# Nanobody mutations against a Pseudokineococcus Asp23/Gls24 protein

The nanobody covers several β-strands and an adjoining glycine-rich loop on its target, an Asp23/Gls24 family envelope stress response protein from Pseudokineococcus. All structures and effects on binding described here are computed, and none has been tested by experiment.

Target sequence: MTAAPAGEPRPGTAPVREAPVEEPTDADRVRAAVLAAPGVVDLHGGPLGEVGTYLPGRRVAGVRLGDGSRPTEVHVVASTAAPLAQTAAAVHAALAPLAALTGPVHVVVGDVAPPGGSVG

Starting nanobody: QVQLVESGGRLVQTGGSLRLSCAASGDIFRINAMGWFRQAPGKEREFVAAIYWDGGNAYYADSVAGRFTISRDNAKNTVALQMNSLKPEDTAIYYCAANLRGSYSGKLLYWGQGTQVTVSS

This is the structural model for those sequences.
Amino acid sequence: MTAAPAGEPRPGTAPVREAPVEEPTDADRVRAAVLAAPGVVDLHGGPLGEVGTYLPGRRVAGVRLGDGSRPTEVHVVASTAAPLAQTAAAVHAALAPLAALTGPVHVVVGDVAPPGGSVG
Amino acid sequence: QVQLVESGGRLVQTGGSLRLSCAASGDIFRINAMGWFRQAPGKEREFVAAIYWDGGNAYYADSVAGRFTISRDNAKNTVALQMNSLKPEDTAIYYCAANLRGSYSGKLLYWGQGTQVTVSS
Repeated sequence: MTAAPAGEPRPGTAPVREAPVEEPTDADRVRAAVLAAPGVVDLHGGPLGEVGTYLPGRRVAGVRLGDGSRPTEVHVVASTAAPLAQTAAAVHAALAPLAALTGPVHVVVGDVAPPGGSVG
Repeated sequence: QVQLVESGGRLVQTGGSLRLSCAASGDIFRINAMGWFRQAPGKEREFVAAIYWDGGNAYYADSVAGRFTISRDNAKNTVALQMNSLKPEDTAIYYCAANLRGSYSGKLLYWGQGTQVTVSS
């Protein structure tokens, strides 16, 4: 369905659905904060891809929200350009405003990548 | 590339124990993590346990936590899954899986061919 040209509102298809446009979930907010932290190249999906939050039609890799009985786990790919302790501290700082949503946070460096990274 | 060979699957009674082993060969120095998935008939493959190669941190699915233990062999190219207090719902083909350094962001894993575990009532 194209909307770029305003000439046809939608190609001869079903009416506009009332389904909501996705709001950022708690996991999306955590992902965004982690990716903004200095020294983080990407989220890491855990040792075999099992760390993540499953959402309808998609997955937030590397974020497993805590539930009061366990901490929120965040797995990252860290840049080799900074000390790992500095990167871990930056992630904790980036998540501090979200503490009500995350509770205690464990940061795991699952892999490293060079600056300008070749991590695919 | 990495090749994985599982062994140890067999028939056991409910409440019994079983140890699975997975030997890795090939590009083993690039391994970042190894572990296990399982697939029961008619179900999707599900995560069981994983261990990071360096540091040895282990992770478990909730359904097996406290009953299963994943460990590395002294040879560093073999991973074992000790399964205790087995239940009929643990019946599945168990697959060894490995991830390599630098390639893990939801990309392809390397897989073994699987070993059958059957837990009878």

Numbering is sequential along each chain and follows no antibody scheme. At the start, binder A33, F37, A50 and L109 gather around target loop residues P47 and L48, while binder Y52 spans the loop and the strands.

## Trial 1: Y104→R

Y104→R, in CDR3, brings a predicted gain and becomes the running best. The tyrosine rests against target H44. Arginine instead lies along target D42 and V77, forms a salt bridge with D42, and makes a backbone hydrogen bond to target G45. Pairing with the acidic side chain is a likely source of the gain.

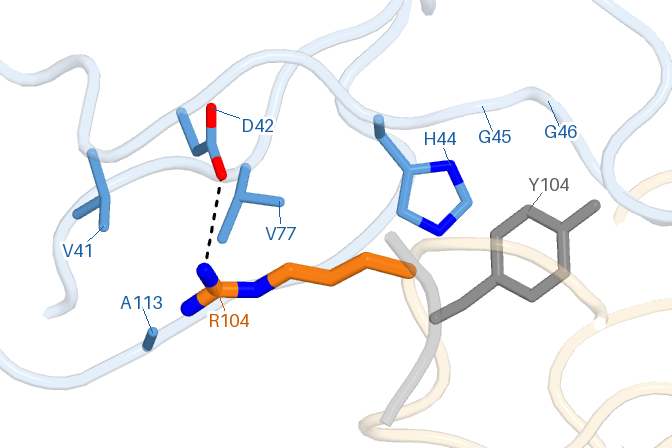
Y104→R near target D42, H44, G45 and V77, with the old side chain gray, the new one orange and target residues blue. Each close-up shows one of several predicted models, with close polar atoms joined by dashes; the text counts only contacts that most of the models share.

## Trial 2: S105→G

S105→G leaves predicted binding about the same and is not kept. This CDR3 serine only grazes target G49, whereas glycine hydrogen-bonds through its backbone to target H44. The new bond brings no evident advantage here.

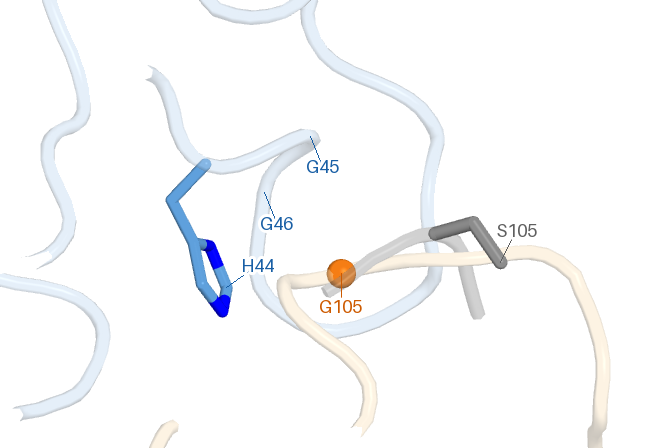
S105→G beside target H44, G45 and G46.

## Trial 3: G35→P/S105→V/L109→S

With G35→P/S105→V/L109→S, predicted binding is far weaker, and no reliable binding arrangement emerges. Beforehand, binder L109 sits against target L48, while G35 and S105 brush target L48 and G49, respectively. Serine could remove a hydrophobic contact and proline could distort the backbone, but the three effects cannot be separated.

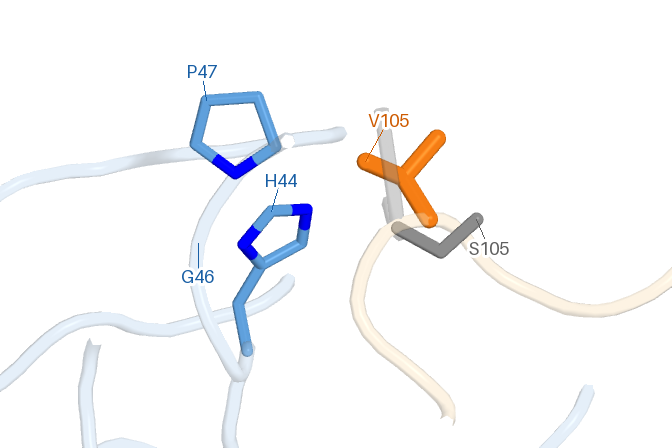
S105→V with target H44, G46 and P47.

## Trial 4: Y52→R

Y52→R, in CDR2, is predicted to diminish binding. The tyrosine contacts target H44, G46, P47, H75, V108 and G110 and hydrogen-bonds to H75. The variant cannot be placed with confidence, but a flexible, charged chain is probably a poor substitute for a flat ring on this partly nonpolar patch.

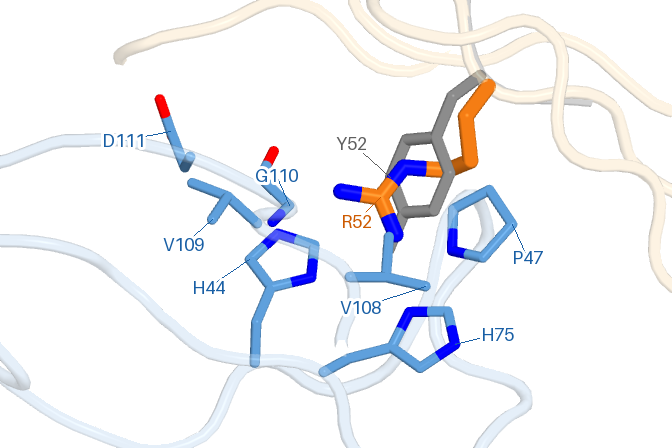
Y52→R laid onto the earlier design's pose, near target H44, P47, H75 and V108.

## Trial 5: G35→Y

G35→Y comes out far behind in the prediction. The CDR1 glycine lies just within reach of target L48, and the variant has no dependable pose. One inference is that a bulky ring takes up space that the target leucine needs.

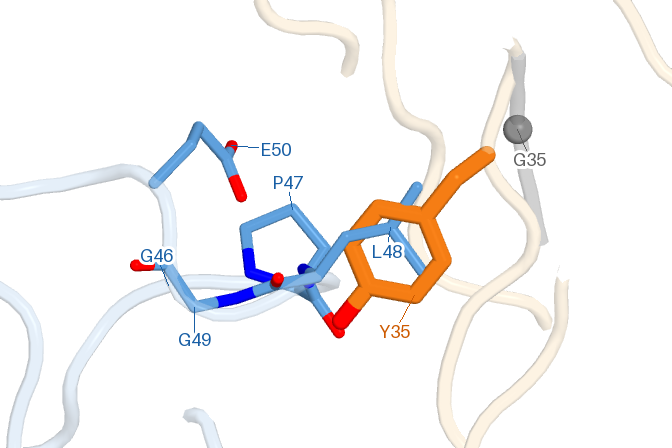
G35→Y overlaid on the earlier pose, with target P47, L48 and E50.

## Trial 6: N32→V

N32→V, in CDR1, causes a large predicted loss. Asparagine hydrogen-bonds to the backbone of target G110, which a valine side chain cannot do. That may explain the loss, although the variant's own contacts are uncertain.

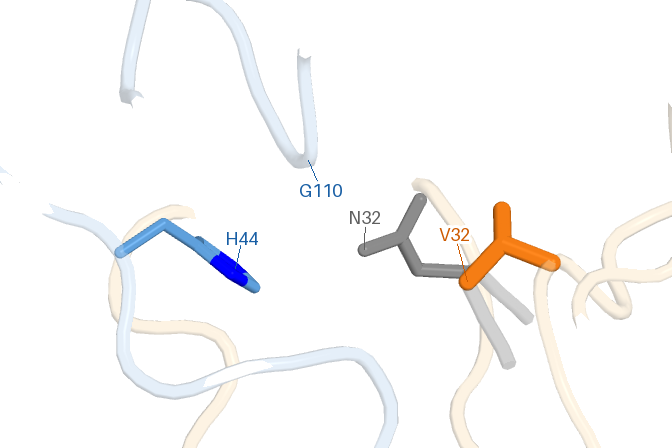
N32→V near target H44 and G110.

## Trial 7: G102→R

G102→R makes a poorer predicted binder. This CDR3 position keeps its backbone hydrogen bond to target D111, but arginine gains no salt bridge there. Meanwhile, binder R104 loses its salt bridge to target D42 and its contacts with target G45 and V77. The added side chain appears to unsettle its neighbors in the loop.

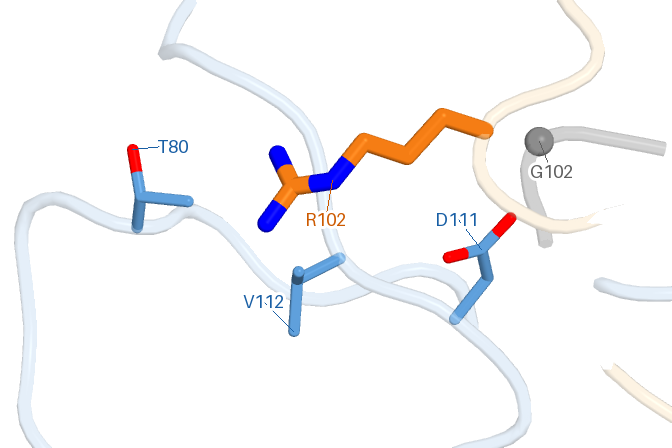
G102→R alongside target T80, D111 and V112.

## Trial 8: G35→R/Y52→W/S103→L

G35→R/Y52→W/S103→L is predicted to diminish binding sharply and yields no trustworthy complex. It alters the glycine beside target L48, the tyrosine bonded to target H75, and a CDR3 serine that skims target H44 and D111. Crowding at binder position 35 would fit the earlier trials, but no single mutation can be blamed.

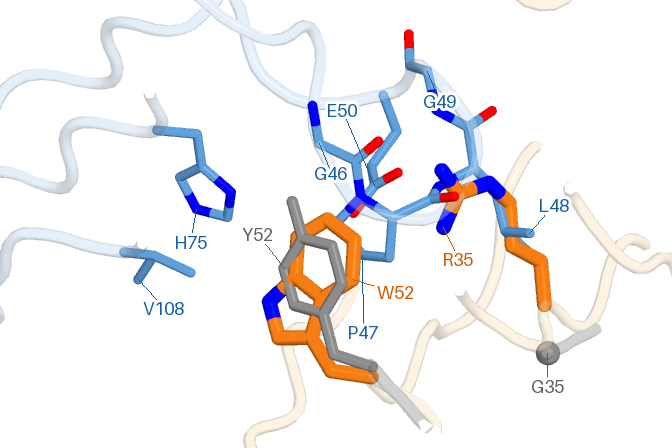
Y52→W and G35→R superimposed on the earlier pose, among target P47, L48, H75 and V108.

## Trial 9: I51→R/R101→P

A large predicted loss follows I51→R/R101→P. Binder I51, in CDR2, has only marginal contact with target P47, as does R101, in CDR3, with target D111. These contacts do not explain the result, and the variant's placement is unresolved. The mutations might disturb the nanobody's own loop shapes.

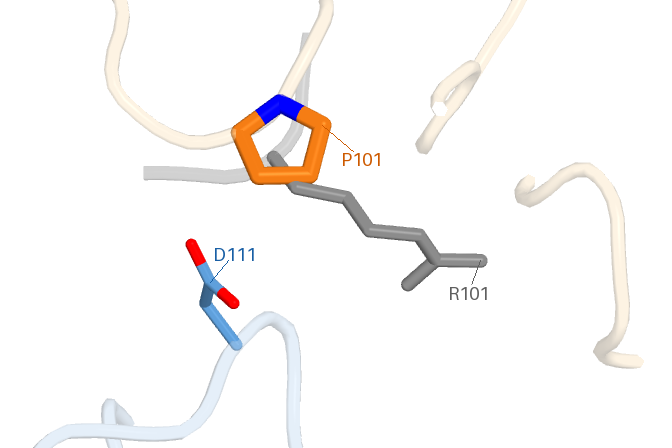
R101→P laid onto the earlier pose, beside target D111.

## Trial 10: N99→E

N99→E, in CDR3, is predicted to boost binding and joins R104 in the running best. Asparagine hydrogen-bonds to the backbone of target P47. The longer glutamate bonds to the backbone of target L48 instead and also leans against that residue.

Elsewhere, binder Y59 gains contact with target V51 and hydrogen bonds to target E73 and H75, while binder R104 lets go of target G45 and V77. The benefit may therefore involve a wider resettling of the interface.

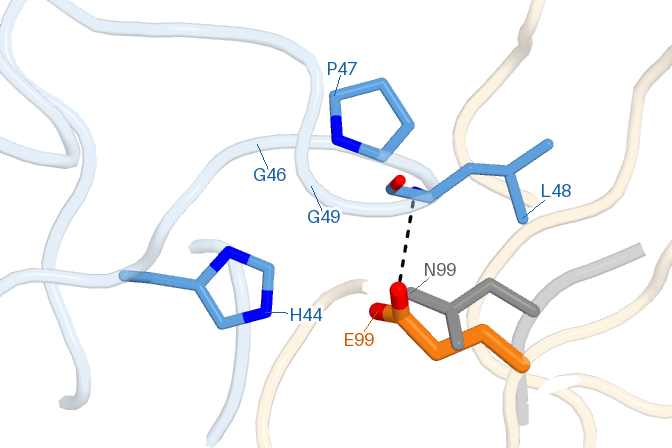
N99→E with target H44, P47 and L48.

## Trial 11: A97→Y/G102→N

A97→Y/G102→N, both in CDR3, gives a much poorer predicted binder with no well-defined pose. In the running best, A97 lightly touches target L48, and the G102 backbone bonds to target D111. Either site may need a small residue, but this trial cannot say which.

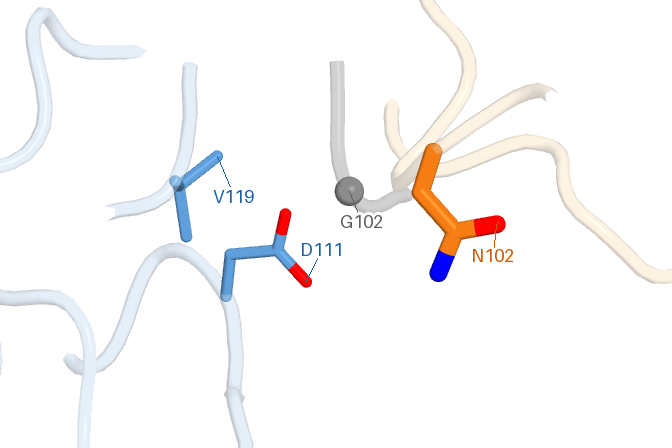
G102→N overlaid on the earlier pose, near target D111 and V119.

## Trial 12: Y59→I/A98→S/S105→G

Y59→I/A98→S/S105→G comes out ahead in the prediction, and all three mutations carry forward. In CDR2, isoleucine keeps the tyrosine's packing against target P47, V51, E73 and H75, without its hydrogen bonds. Binder position 98 remains at the fringe of target L48.

Binder S105, which by now contacts target H44 and G45 and bonds to the backbone of G46 and G49, gives way to a glycine with a backbone bond to H44. Binder N57 also meets target V108, and R104 regains its bond to target G45. S105→G alone is neutral in trial 2, on a different background, so the credit stays with the combination.

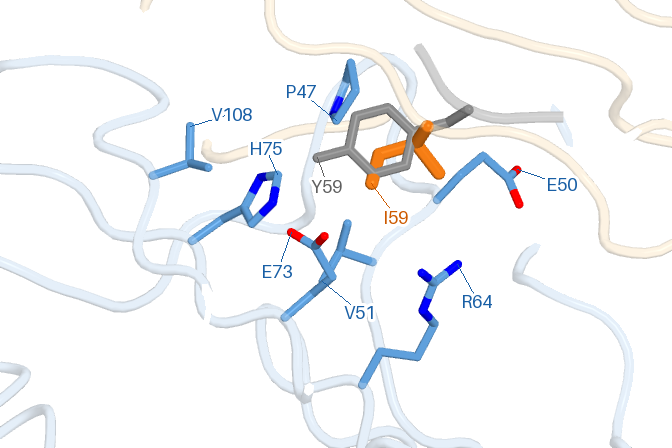
Y59→I among target P47, V51, E73 and H75.

## Trial 13: K107→G

Predicted binding is much weaker after K107→G. The lysine has no persistent target contact, and the variant cannot be positioned reliably, so contacts offer no explanation. Glycine may make CDR3 too flexible, or the lost charge may matter near an acidic surface.

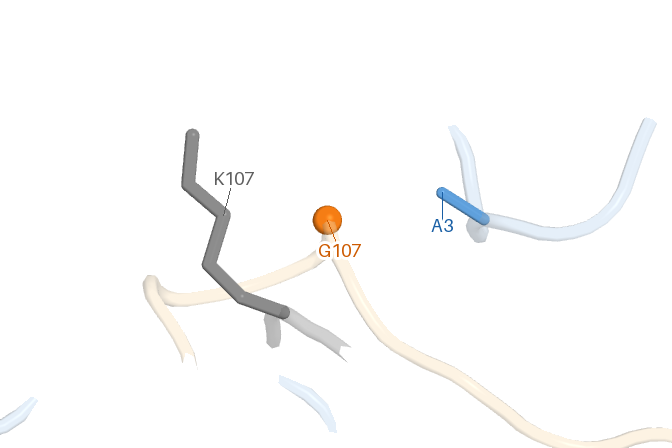
K107→G superimposed on the earlier pose, with target A3.

## Trial 14: I28→T/D54→I

I28→T/D54→I yields a better predicted binder, which becomes the running best. Position 28, in CDR1, makes no lasting target contact before or after. In CDR2, isoleucine replaces an unengaged aspartate and settles against target D111 and V112.

Binder N32 also gains contact with target D111, binder E99 bonds to target H44, and binder K107 reaches target G49. Added packing and one less negative charge near D111 are plausible causes, though D54→I is not tested alone.

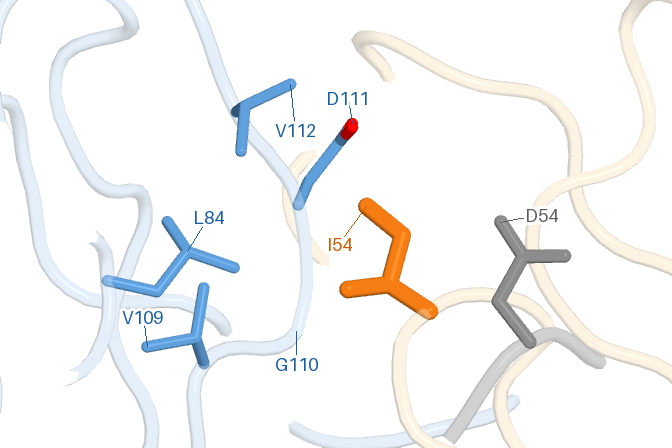
D54→I beside target G110, D111 and V112.

## Trial 15: N32→Q

N32→Q comes out roughly level in the prediction, so asparagine stays. Glutamine preserves the hydrogen bond to the backbone of target G110, suggesting that an amide supplies what valine lacks. Binder N57, I59 and Y60 gain contacts with target H106, E73 and R64, respectively. In a possible offset, binder I54 leaves target D111 and V112, and binder E99 loses its bond to target H44.

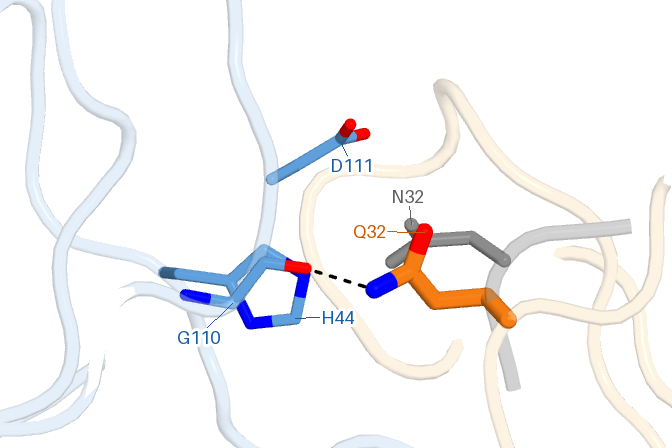
N32→Q near target H44, G110 and D111.

## Overall best: I28→T/D54→I/Y59→I/A98→S/N99→E/Y104→R/S105→G

The design from trial 14 is the overall best. Its predicted binding is far stronger than the starting nanobody's, and its interface is modeled with confidence.

Final nanobody: QVQLVESGGRLVQTGGSLRLSCAASGDTFRINAMGWFRQAPGKEREFVAAIYWIGGNAIYADSVAGRFTISRDNAKNTVALQMNSLKPEDTAIYYCASELRGSRGGKLLYWGQGTQVTVSS

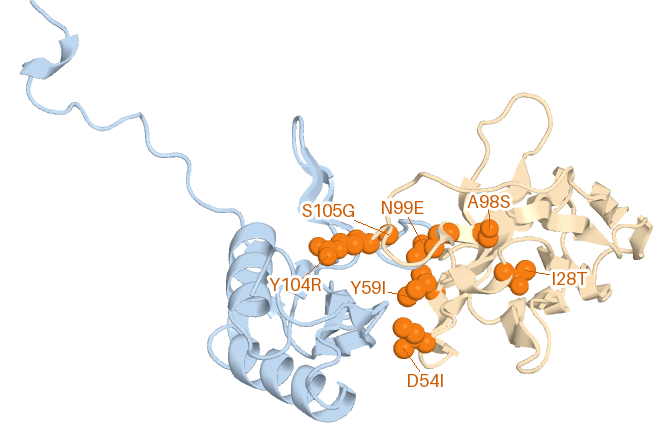
The whole final complex, with the target pale blue, the binder pale orange and side chains that differ from the start as orange spheres.

## What this target wants from a binder

The predictions favor a nonpolar cradle for target P47 and L48, built from binder A33, F37, A50, I59 and L109, with Y52 laying its ring across loop and strands. Near target G110 to V112, they favor an amide at binder position 32, glycine at 102 and probably a hydrophobic side chain at 54.

Polar contacts surround this core. Arginine at binder position 104 pairs with target D42, and glutamate at 99 bonds to target H44 and the L48 backbone. The final model also has salt bridges from binder K107 to target E50 and from binder D62 to target R70.

The predictions disfavor bulk at binder position 35, valine at 32, arginine at 52 or 102, and glycine at 107. Having little contact with the target does not make a position safe to mutate.